# Mutational analysis of a nanobody designed against a plasmid maintenance killer protein

The starting design is a 124-residue nanobody (VHH) that rests its CDR3 loop along the N-terminal region of a plasmid maintenance system killer protein from Eubacteriales, with CDR2 alongside. All structures and binding effects described here are predicted by computation; none has been measured in a laboratory.

Target sequence: MTIIYDSTHMKKLCKDKKYALKAMDLIVYKKLSAIINFIENADSLLDIKNYPSFHFHDLDDEYKDQWAIYVGRTGYRIHIIPQDSNNKLIKKGDVTPYIKNIKIILIKEVSNHYDKQC

Starting nanobody sequence: QVQLQESGGGLVQAGGSLKLSCTASGLTSSIKSMGWFRQIARKKREFVASILSPGNLTNYLDSVKGRFIISRDDAKNTLYLQMNSLKPEDTAVYYCAADTFAIASYGLDGADYWGQGTQVTVSS

Computed backbone of the complex, before any changes:
Amino acid sequence: MTIIYDSTHMKKLCKDKKYALKAMDLIVYKKLSAIINFIENADSLLDIKNYPSFHFHDLDDEYKDQWAIYVGRTGYRIHIIPQDSNNKLIKKGDVTPYIKNIKIILIKEVSNHYDKQC
Amino acid sequence: QVQLQESGGGLVQAGGSLKLSCTASGLTSSIKSMGWFRQIARKKREFVASILSPGNLTNYLDSVKGRFIISRDDAKNTLYLQMNSLKPEDTAVYYCAADTFAIASYGLDGADYWGQGTQVTVSS
């Protein structure tokens, strides 16, 4: 799949170990990095949905139209926005009919579920 | 390594056109996003336009949409900004930015590689 990062901060959190360790523990970074690698090698969003430990689900309130991927049992999660082939955001709703065709995601946020955004 | 060099700036009357160039050198095959930013002295750099490697996806600042065209020549490792219908408010130093990852639009403000800038001055 293709990953678009919402900022260079988000890119560095996901791809630059030294930068990421200022905001998270090594264990959290290793799990995050493995998830990023999984996504890069995935065929579509269906692969993410079918991976049980990810607990892939939609968000509401201030995070409407975002989906979450759990970072192991760390309390961290990755917020993503799926995009269609025209680089348009896919709004909240049932994505199941076309989930196999979703090949692009935007990484919006990496946050501690119980605390604050990194 | 990647080095970026802008050119094509200058003085032009309102309603005129300029074409900016940004030539990339070094490990240019690794570049996945490029963009143009502009800066008026003592102000924050402002996003102007970006282009992503997968799909050649473009994005523009609303105030330049329809007037500016970003494009890329891979054979020459050169990014372009065609600026039409120029206004005095477009006067700024224009910077080329590049990153080895796909970065959304305005998020490219923290890109790894930057040019030295080229001055564009639009007279009334």
């Amino acid at each position: 799949m293709t990953i678009i990062y919402d900022s260079t901060h988000m890119k560095k959190l996901c791809k630059d170990k030294k930068y990421a360790l200022k905001a998270m523990d090594l264990i959290v970074y290793k799990k995050l990095s493995a998830i990023i690698n999984f996504i890069e090698n995935a065929d579509s969003l269906l692969d993410i949905k079918n991976y049980p430990s990810f607990h892939f689900h939609d968000l509401d309130d201030e995070y409407k139209d975002q989906w979450a991927i759990y970072v192991g049992r760390t309390g961290y999660r990755i917020h993503i926005i799926p995009q269609d082939s025209n680089n348009k955001l896919i709004k909240k709703g049932d994505v199941t009919p076309y989930i196999k065709n979703i090949k692009i995601i935007l990484i919006k946020e990496v946050s501690n579920h119980y605390d604050k955004q990194c | 390594q990647v080095q970026l060099q802008e050119s094509g700036g200058g003085l032009v009357q309102a309603g005129g056109s300029l074409k900016l160039s940004c030539t990339a050198s070094g490990l240019t095959s690794s570049i996945k996003s490029m963009g143009w930013f502009r800066q008026i002295a003592r102000k924050k750099r402002e996003f102007v336009a970006s282009i992503l490697s997968p799909g050649n996806l473009t994005n523009y600042l609303d105030s330049v949409k329809g007037r500016f065209i970003i494009s890329r020549d891979d054979a020459k490792n050169t990014l372009y900004l065609q600026m039409n219908s120029l206004k005095p408010e477009d006067t700024a130093v224009y910077y080329c930015a590049a990153d080895t990852f796909a970065i959304a639009s305005y998020g490219l403000d923290g890109a790894d590689y930057w040019g030295q800038g080229t001055q564009v001055t639009v007279s009334s």

Residues are numbered sequentially along each chain, not by an antibody scheme. In CDR3, Ala102 and Ala104 form backbone hydrogen bonds with Tyr5, on a strand of the target. Phe101 packs against target Tyr5, Lys11 and Lys15, and Ile103 against target Ser7, Thr8 and Lys11. Asp99 and Asp112 form salt bridges with that same Lys11, while Tyr106 hydrogen-bonds to target Asp6 and the backbones of Gly107 and Gly110 to target Thr8. From CDR2, Leu52 lies against target Ile4 and Leu57 against target Asn87.

Each step mutates the baseline, meaning the best design so far, and is compared with it.

## Step 1: Ala102Met, Ala104Ile and Gly107Met

These CDR3 mutations give a much poorer predicted binder and are discarded. The original residues hydrogen-bond through their backbones to target Tyr5 and Thr8, whereas the variant cannot be placed on the target with confidence. Larger side chains may prevent such a close approach, though no single mutation can be blamed.

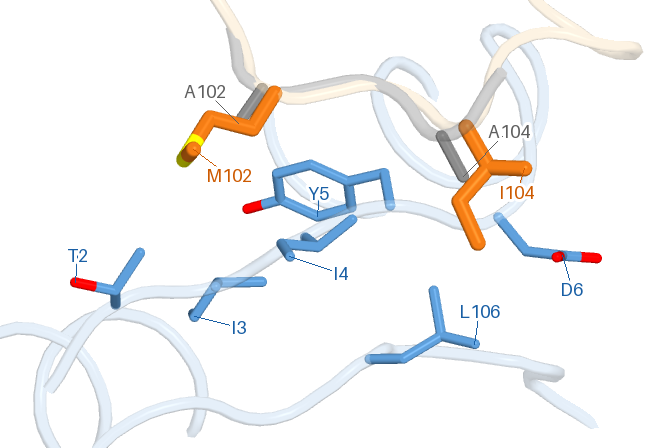
Ala104Ile and Ala102Met near target residues Thr2 to Asp6 and Leu106, with old side chains in gray, new ones in orange and the target's residues in blue. Only one of the repeated predictions is pictured each time, with dashes for its possible hydrogen bonds; the description keeps to bonds found in a majority of the models.

## Step 2: Gly55His and Asn59Tyr

With this CDR2 pair, the nanobody is a better predicted binder and becomes the baseline. Neither original residue has a stable contact. His55 hydrogen-bonds to target Thr2 and packs against Thr2 and Ile104, while Tyr59 brushes target Ile4 and Asn87. The rings plausibly reach unused surface, but their contributions are not separated.

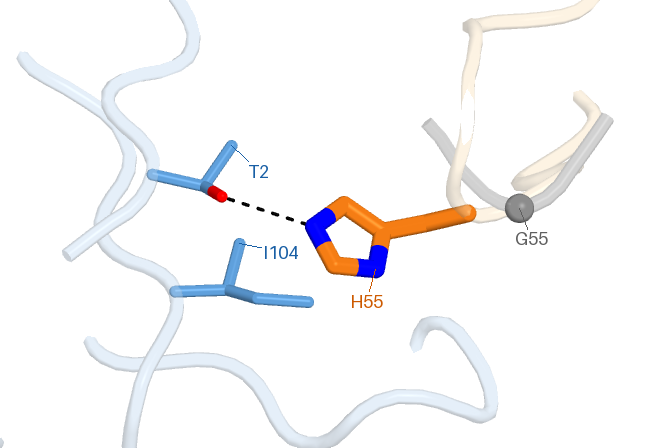
Gly55His with target Thr2 and Ile104.

## Step 3: Thr58Ile, Ala102Gly and Ile103Phe

The triple mutant is a far poorer predicted binder and is dropped. In the baseline, Thr58 makes a backbone hydrogen bond to target Asn87, and Ala102 and Ile103 cover target Ile4, Ser7, Thr8 and Lys11. No reliable binding mode remains. Glycine may loosen CDR3, or phenylalanine may overfill the space available to isoleucine.

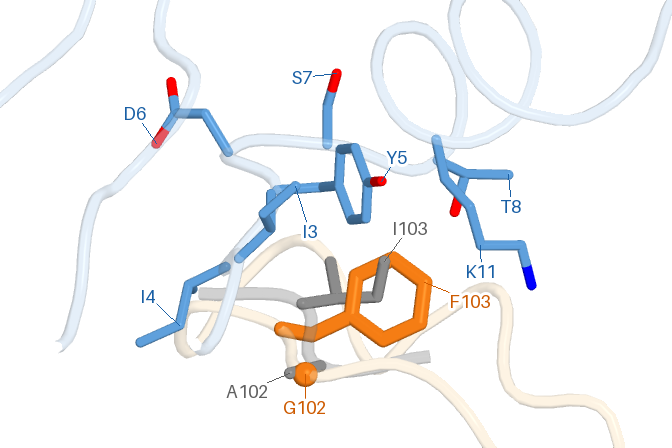
Ile103Phe and Ala102Gly beside target Ile3 to Thr8 and Lys11.

## Step 4: Ala102Ile

Ala102Ile alone makes a much poorer predicted binder, so alanine stays. Both residues pack on target Ile4 and keep the backbone hydrogen bond with Tyr5, leaving the result unexplained by contacts. One possibility is that a side chain branching so near the backbone crowds the site.

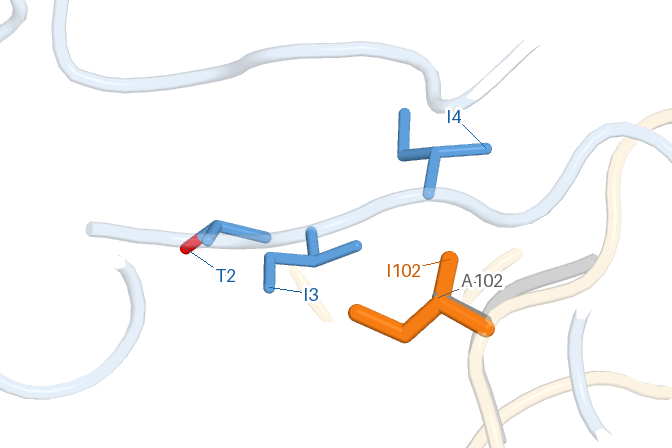
Ala102Ile with target Thr2, Ile3 and Ile4.

## Step 5: Gly107Arg

Introducing Gly107Arg yields a far poorer predicted binder, which is rejected. The glycine's backbone hydrogen-bonds to that of target Thr8, but with arginine the complex has no dependable arrangement. CDR3 probably needs either the close approach or the backbone freedom that glycine allows.

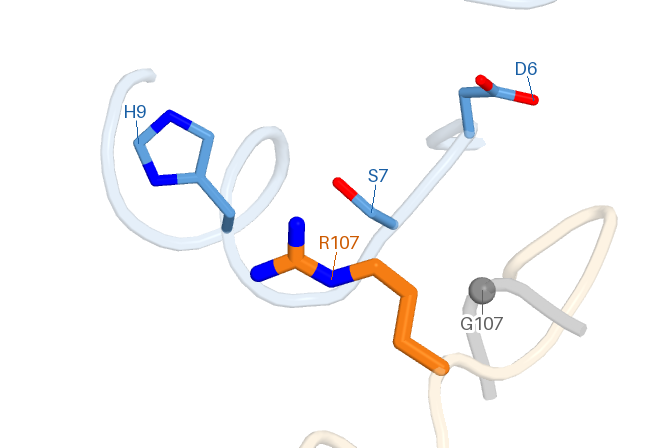
Gly107Arg, laid onto the earlier design's pose, near target Asp6, Ser7 and His9.

## Step 6: Ile103Val and Asp112Tyr

Together these produce a much poorer predicted binder, and neither is kept. Val103 still packs on target Ser7 but no longer on Thr8 or Lys11, and Tyr112 only grazes Lys11 where aspartate forms a salt bridge. Elsewhere, Gly107 gains a backbone hydrogen bond to target Thr8 and His55 stops packing on target Thr2. Both mutations withdraw from Lys11, a likely reason for the decline.

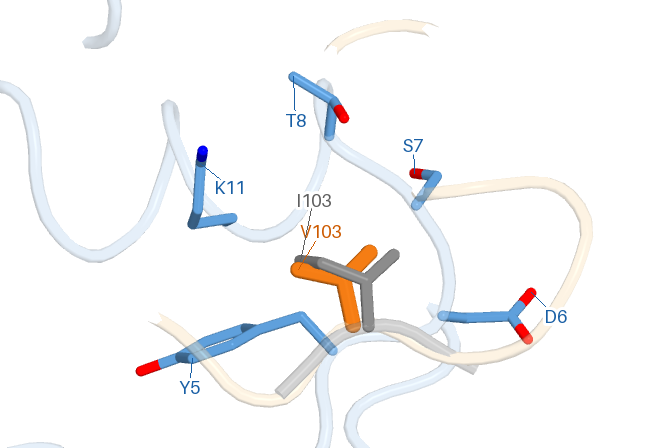
Ile103Val with target Tyr5, Asp6, Ser7, Thr8 and Lys11.

## Step 7: Tyr106Ser

The Tyr106Ser variant is a better predicted binder and takes over as the baseline. Although Tyr106 hydrogen-bonds to target Asp6 in the starting design, it has no persistent contact by this stage, and nor does serine. Contacts do not account for the gain; a small polar residue may simply suit this part of CDR3.

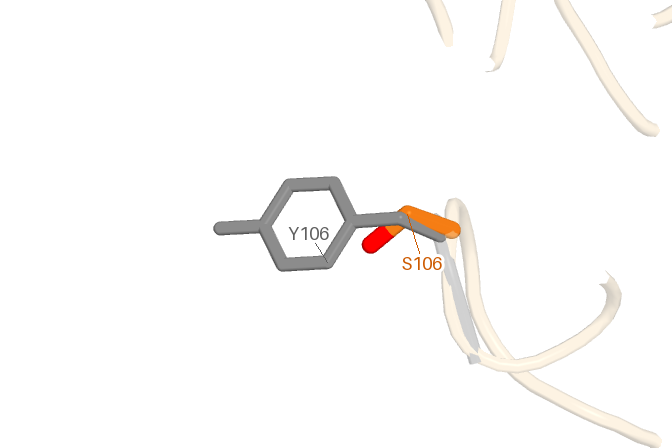
Tyr106Ser, with no target residue close enough to be drawn.

## Step 8: Ile103Gly

Ile103Gly leaves a far poorer predicted binder and is not adopted. Isoleucine here packs against target Tyr5, Ser7, Thr8 and Lys11, and without it the nanobody's position becomes uncertain. This suggests that the side chain anchors CDR3 where the target's strand leads into its helix, although glycine also adds flexibility.

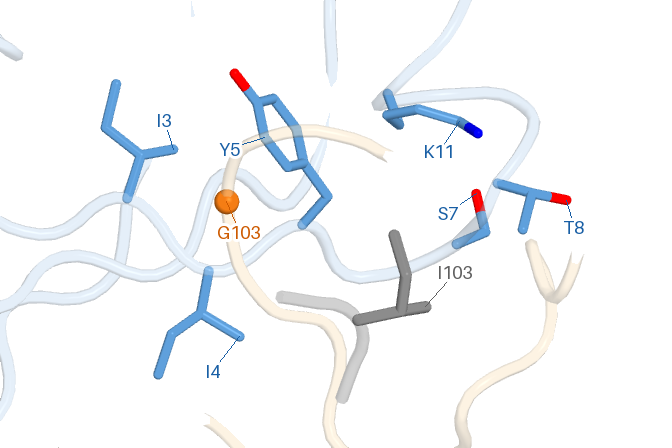
Ile103Gly, laid onto the earlier design's pose, with target Ile3, Ile4, Tyr5, Ser7, Thr8 and Lys11.

## Step 9: Leu57Ile, Tyr59Phe and Ala111Pro

This combination is a much poorer predicted binder and is set aside. The nanobody docks differently: residue 57 moves from target Asn87 to Tyr51, residue 59 from the edge of target Ile4 to Phe38 and Asn41, and residue 111 from a light contact with target Thr8 to one with Lys30. Proline might reshape CDR3, but either CDR2 mutation could also be responsible.

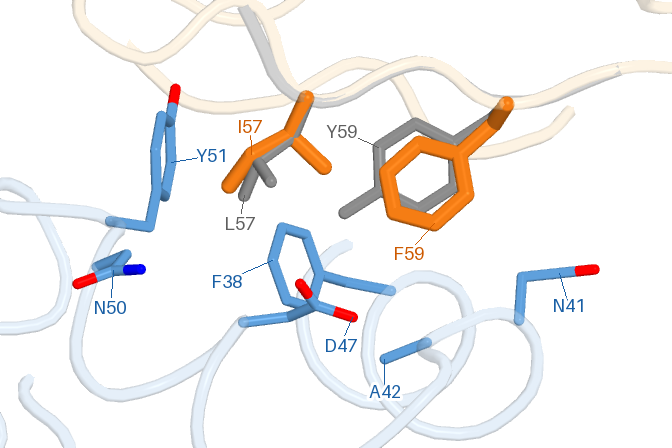
Leu57Ile and Tyr59Phe, with the old binder laid onto the new pose, near target Phe38, Asn41, Ala42, Asp47, Asn50 and Tyr51.

## Step 10: Ser53Arg and Ala102Asn

The double mutant is about as good a predicted binder as the baseline, which remains in place. Residue 53 has no stable contact in either form. Asn102 preserves the packing on target Ile4 and the backbone bond with Tyr5, though Gly107 loses its backbone bond with target Thr8. Position 102 thus appears to accept asparagine, which, unlike isoleucine, is unbranched at its first side-chain carbon.

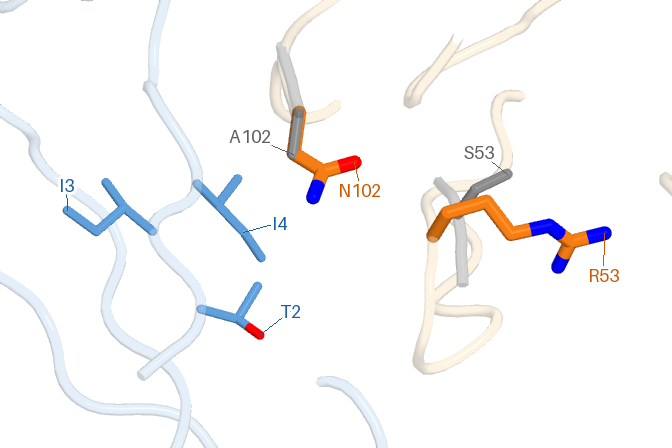
Ala102Asn and Ser53Arg near target Thr2, Ile3 and Ile4.

## Step 11: Leu52Ile, Asp99His and Ile103Thr

A far poorer predicted binder results from these three mutations, and all are discarded. They alter the residues that pack on target Ile4, pair with Lys11 and cover Tyr5, Ser7 and Thr8, and no trustworthy pose emerges. Histidine lacks aspartate's negative charge and threonine offers less nonpolar surface than isoleucine, so several losses may coincide.

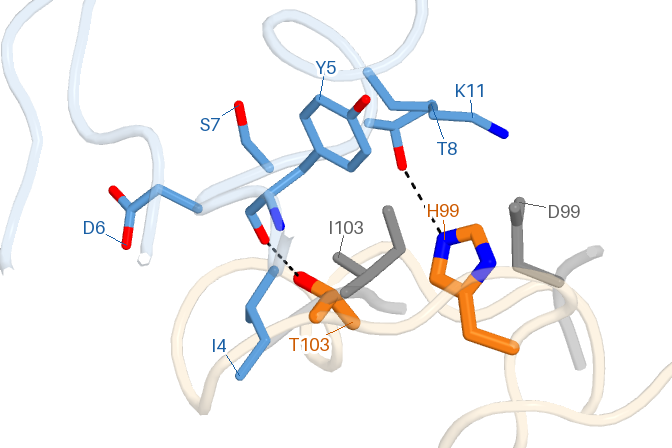
Ile103Thr and Asp99His with target Ile4 to Thr8 and Lys11.

## Step 12: His55Phe, Phe101Glu and Ala102Asn

These mutations make a better predicted binder, and all enter the baseline. Phe55 gives up histidine's contacts with target Thr2 and packs on Ser85 and Ile104. Glu101 retains the packing on target Tyr5, Lys11 and Lys15 and adds a salt bridge to Lys15, despite lying near the like-charged target Glu40. Asn102 keeps alanine's contacts.

In addition, Leu57 extends onto target Ser85 and Asn86, and the backbone of Thr58 regains its hydrogen bond to target Asn87. The new charge pair and the closer CDR2 fit are both credible causes, and this step cannot distinguish them.

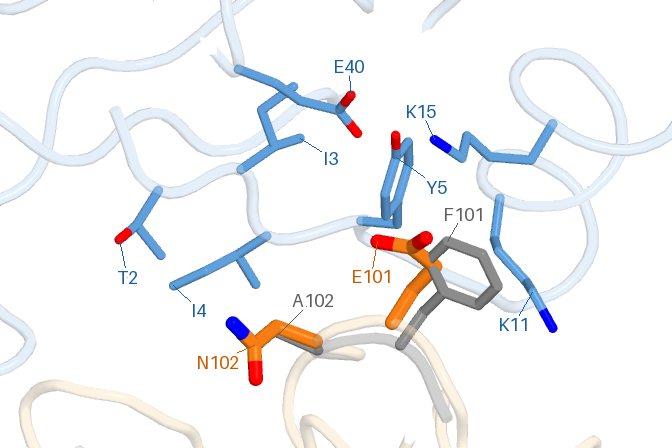
Phe101Glu and Ala102Asn with target Thr2 to Tyr5, Lys11, Lys15 and Glu40.

## Step 13: Thr58Ile

Thr58Ile is neither a clearly better nor a clearly poorer predicted binder, so threonine is retained. The hydrogen bond to target Asn87 survives, as expected for one made by the backbone, although Leu57 no longer packs on target Asn86. The side chain at 58 seems to matter little.

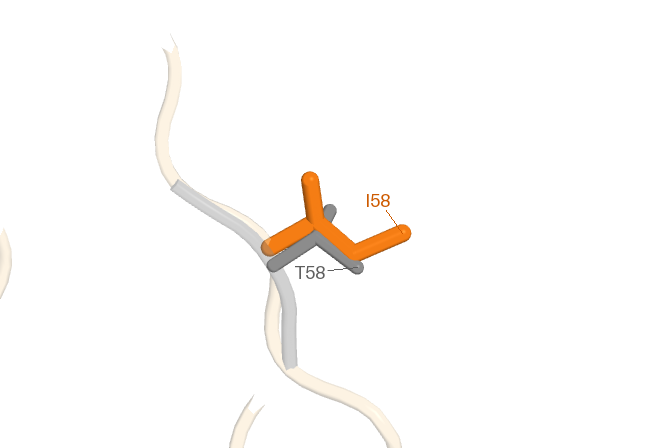
Thr58Ile, with no target residue near enough to be drawn.

## Step 14: Phe55Trp, Leu57Trp and Tyr59Gln

With these CDR2 mutations the design is a much poorer predicted binder, and the baseline stands. Trp55 trades target Ser85 for Thr2 while staying on Ile104, and Trp57 adds Ile104 to leucine's contacts. Gln59 lacks the hydrogen bond and packing that Tyr59 by now makes with target Asn87. Thr58 also loses its bond to Asn87, while Gly110 gains a backbone bond to target Thr8. The larger rings apparently fail to compensate for the looser hold on Asn87, and may contribute to it.

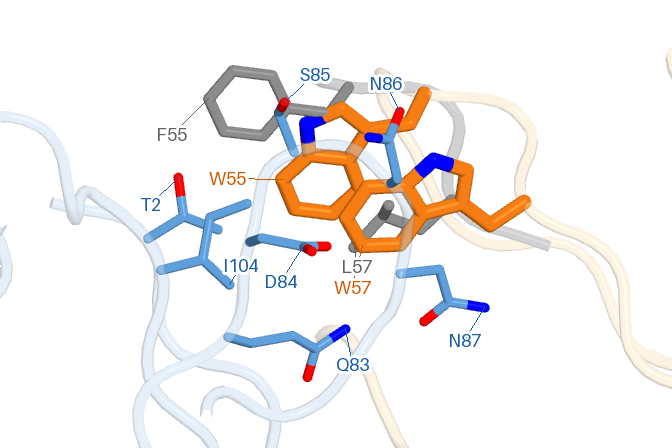
Leu57Trp and Phe55Trp with target Thr2, Gln83 to Asn87 and Ile104.

## Step 15: Phe55Arg, Tyr59Asn and Glu101Phe

This variant is a far poorer predicted binder and goes no further. Arg55 only skims target Ser85 and Ile104, Asn59 lets go of target Asn87, and Leu57 leaves target Ser85 and Asn86. Phe101 packs as glutamate does but cannot form the salt bridge to target Lys15. Both loops lose interactions, so the cost cannot be assigned to either.

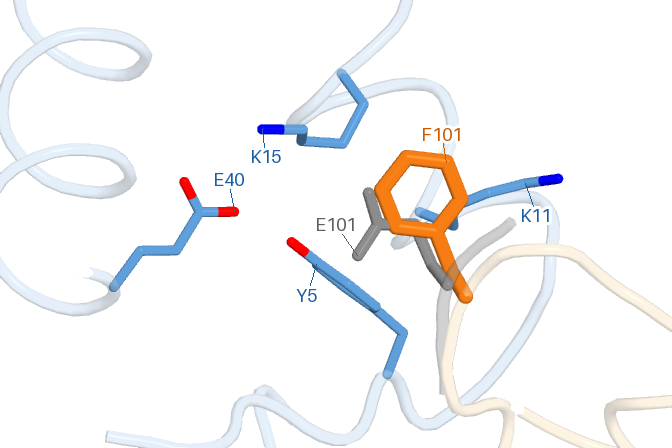
Glu101Phe with target Tyr5, Lys11, Lys15 and Glu40.

## Step 16: Pro54Gln and Asp112Glu

The pair gives a poorer predicted binder and is not carried forward. Gln54, like proline, makes only a faint contact with target Thr2, and Glu112 keeps the salt bridge to target Lys11. However, Phe55 shifts from target Ser85 toward Thr2 and Asn87, Leu57 loses target Ser85 and Asn86, and Asn102 gains a hydrogen bond to the backbone of target Ile3. Removing proline may relax CDR2, though the longer acid could also contribute.

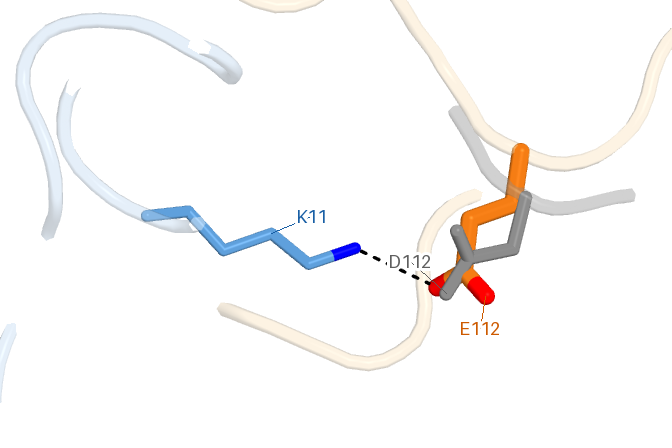
Asp112Glu with target Lys11.

## Step 17: Tyr59Lys, Asp99Val and Gly107Leu

Combining these mutations creates a much poorer predicted binder, which is rejected. They replace the ring on target Asn87, an acid paired with Lys11, and a glycine lying lightly against target Asp6, Ser7 and Thr8. The variant has no well-defined pose. Step 5 suggests that the loss of Gly107 could be sufficient.

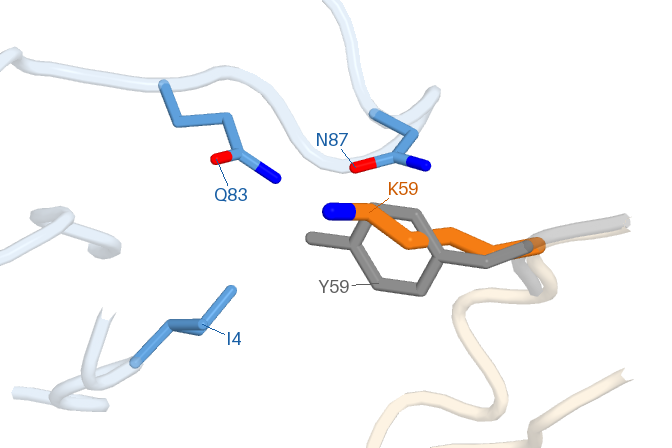
Tyr59Lys, laid onto the earlier design's pose, near target Ile4, Gln83 and Asn87.

## Step 18: Ser53Leu, Thr100Leu and Ile103Tyr

The resulting nanobody is a far poorer predicted binder, leaving the baseline unchanged. Ser53 and Thr100 have only marginal contacts, with target Thr2 and Lys11 respectively, whereas Ile103 is closely packed. The variant cannot be positioned reliably. An oversized ring at 103 would be consistent with step 3, but the leucines are not tested separately.

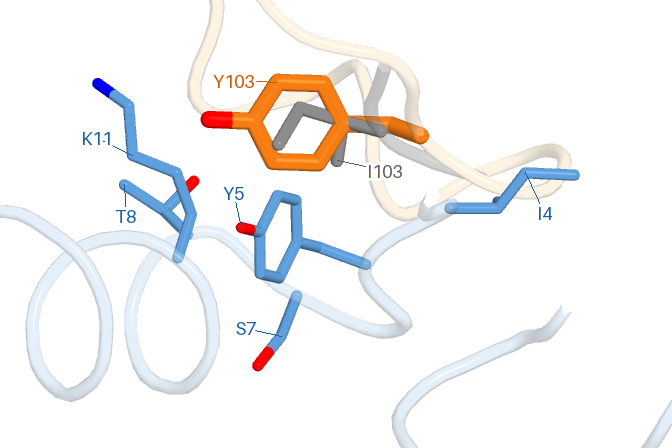
Ile103Tyr with target Ile4, Tyr5, Ser7, Thr8 and Lys11.

## The best design and what the target favors

The best design is that of step 12, which differs from the start by Gly55Phe, Asn59Tyr, Phe101Glu, Ala102Asn and Tyr106Ser. It is a much better predicted binder than the starting nanobody, and its interface is modelled with confidence.

Final sequence: QVQLQESGGGLVQAGGSLKLSCTASGLTSSIKSMGWFRQIARKKREFVASILSPFNLTYYLDSVKGRFIISRDDAKNTLYLQMNSLKPEDTAVYYCAADTENIASSGLDGADYWGQGTQVTVSS

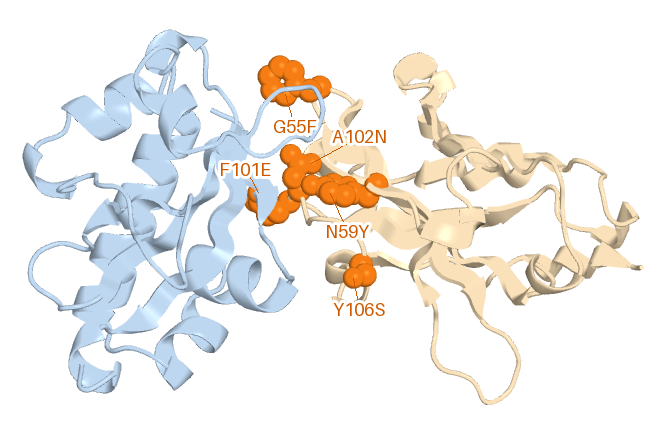
The whole final complex, with the target in pale blue, the binder in pale orange and the side chains that differ from the start as orange spheres.

The predictions favor a CDR3 that pairs its backbone with target Tyr5 through positions 102 and 104, with alanine or asparagine at 102 and alanine retained at 104. They favor isoleucine at 103, since every variant with a smaller or aromatic residue there fares much worse, although only glycine is tested alone. Glycine is preferred at 107 and serine over tyrosine at 106. Acidic side chains complement the target's helix, with Asp99 and Asp112 meeting Lys11 and Glu101 meeting Lys15.

In CDR2, the predictions favor Leu52 on target Ile4, a medium-sized ring at 55 against target Ile104, and Leu57 and Tyr59 along the target loop from Ser85 to Asn87. Position 58 contributes through its backbone and tolerates isoleucine. They argue against isoleucine at 102 and large side chains at 107 and, on the weaker evidence of combined mutations, against removing the acids around target Lys11, replacing Pro54 or Tyr59, or placing tryptophans at 55 and 57.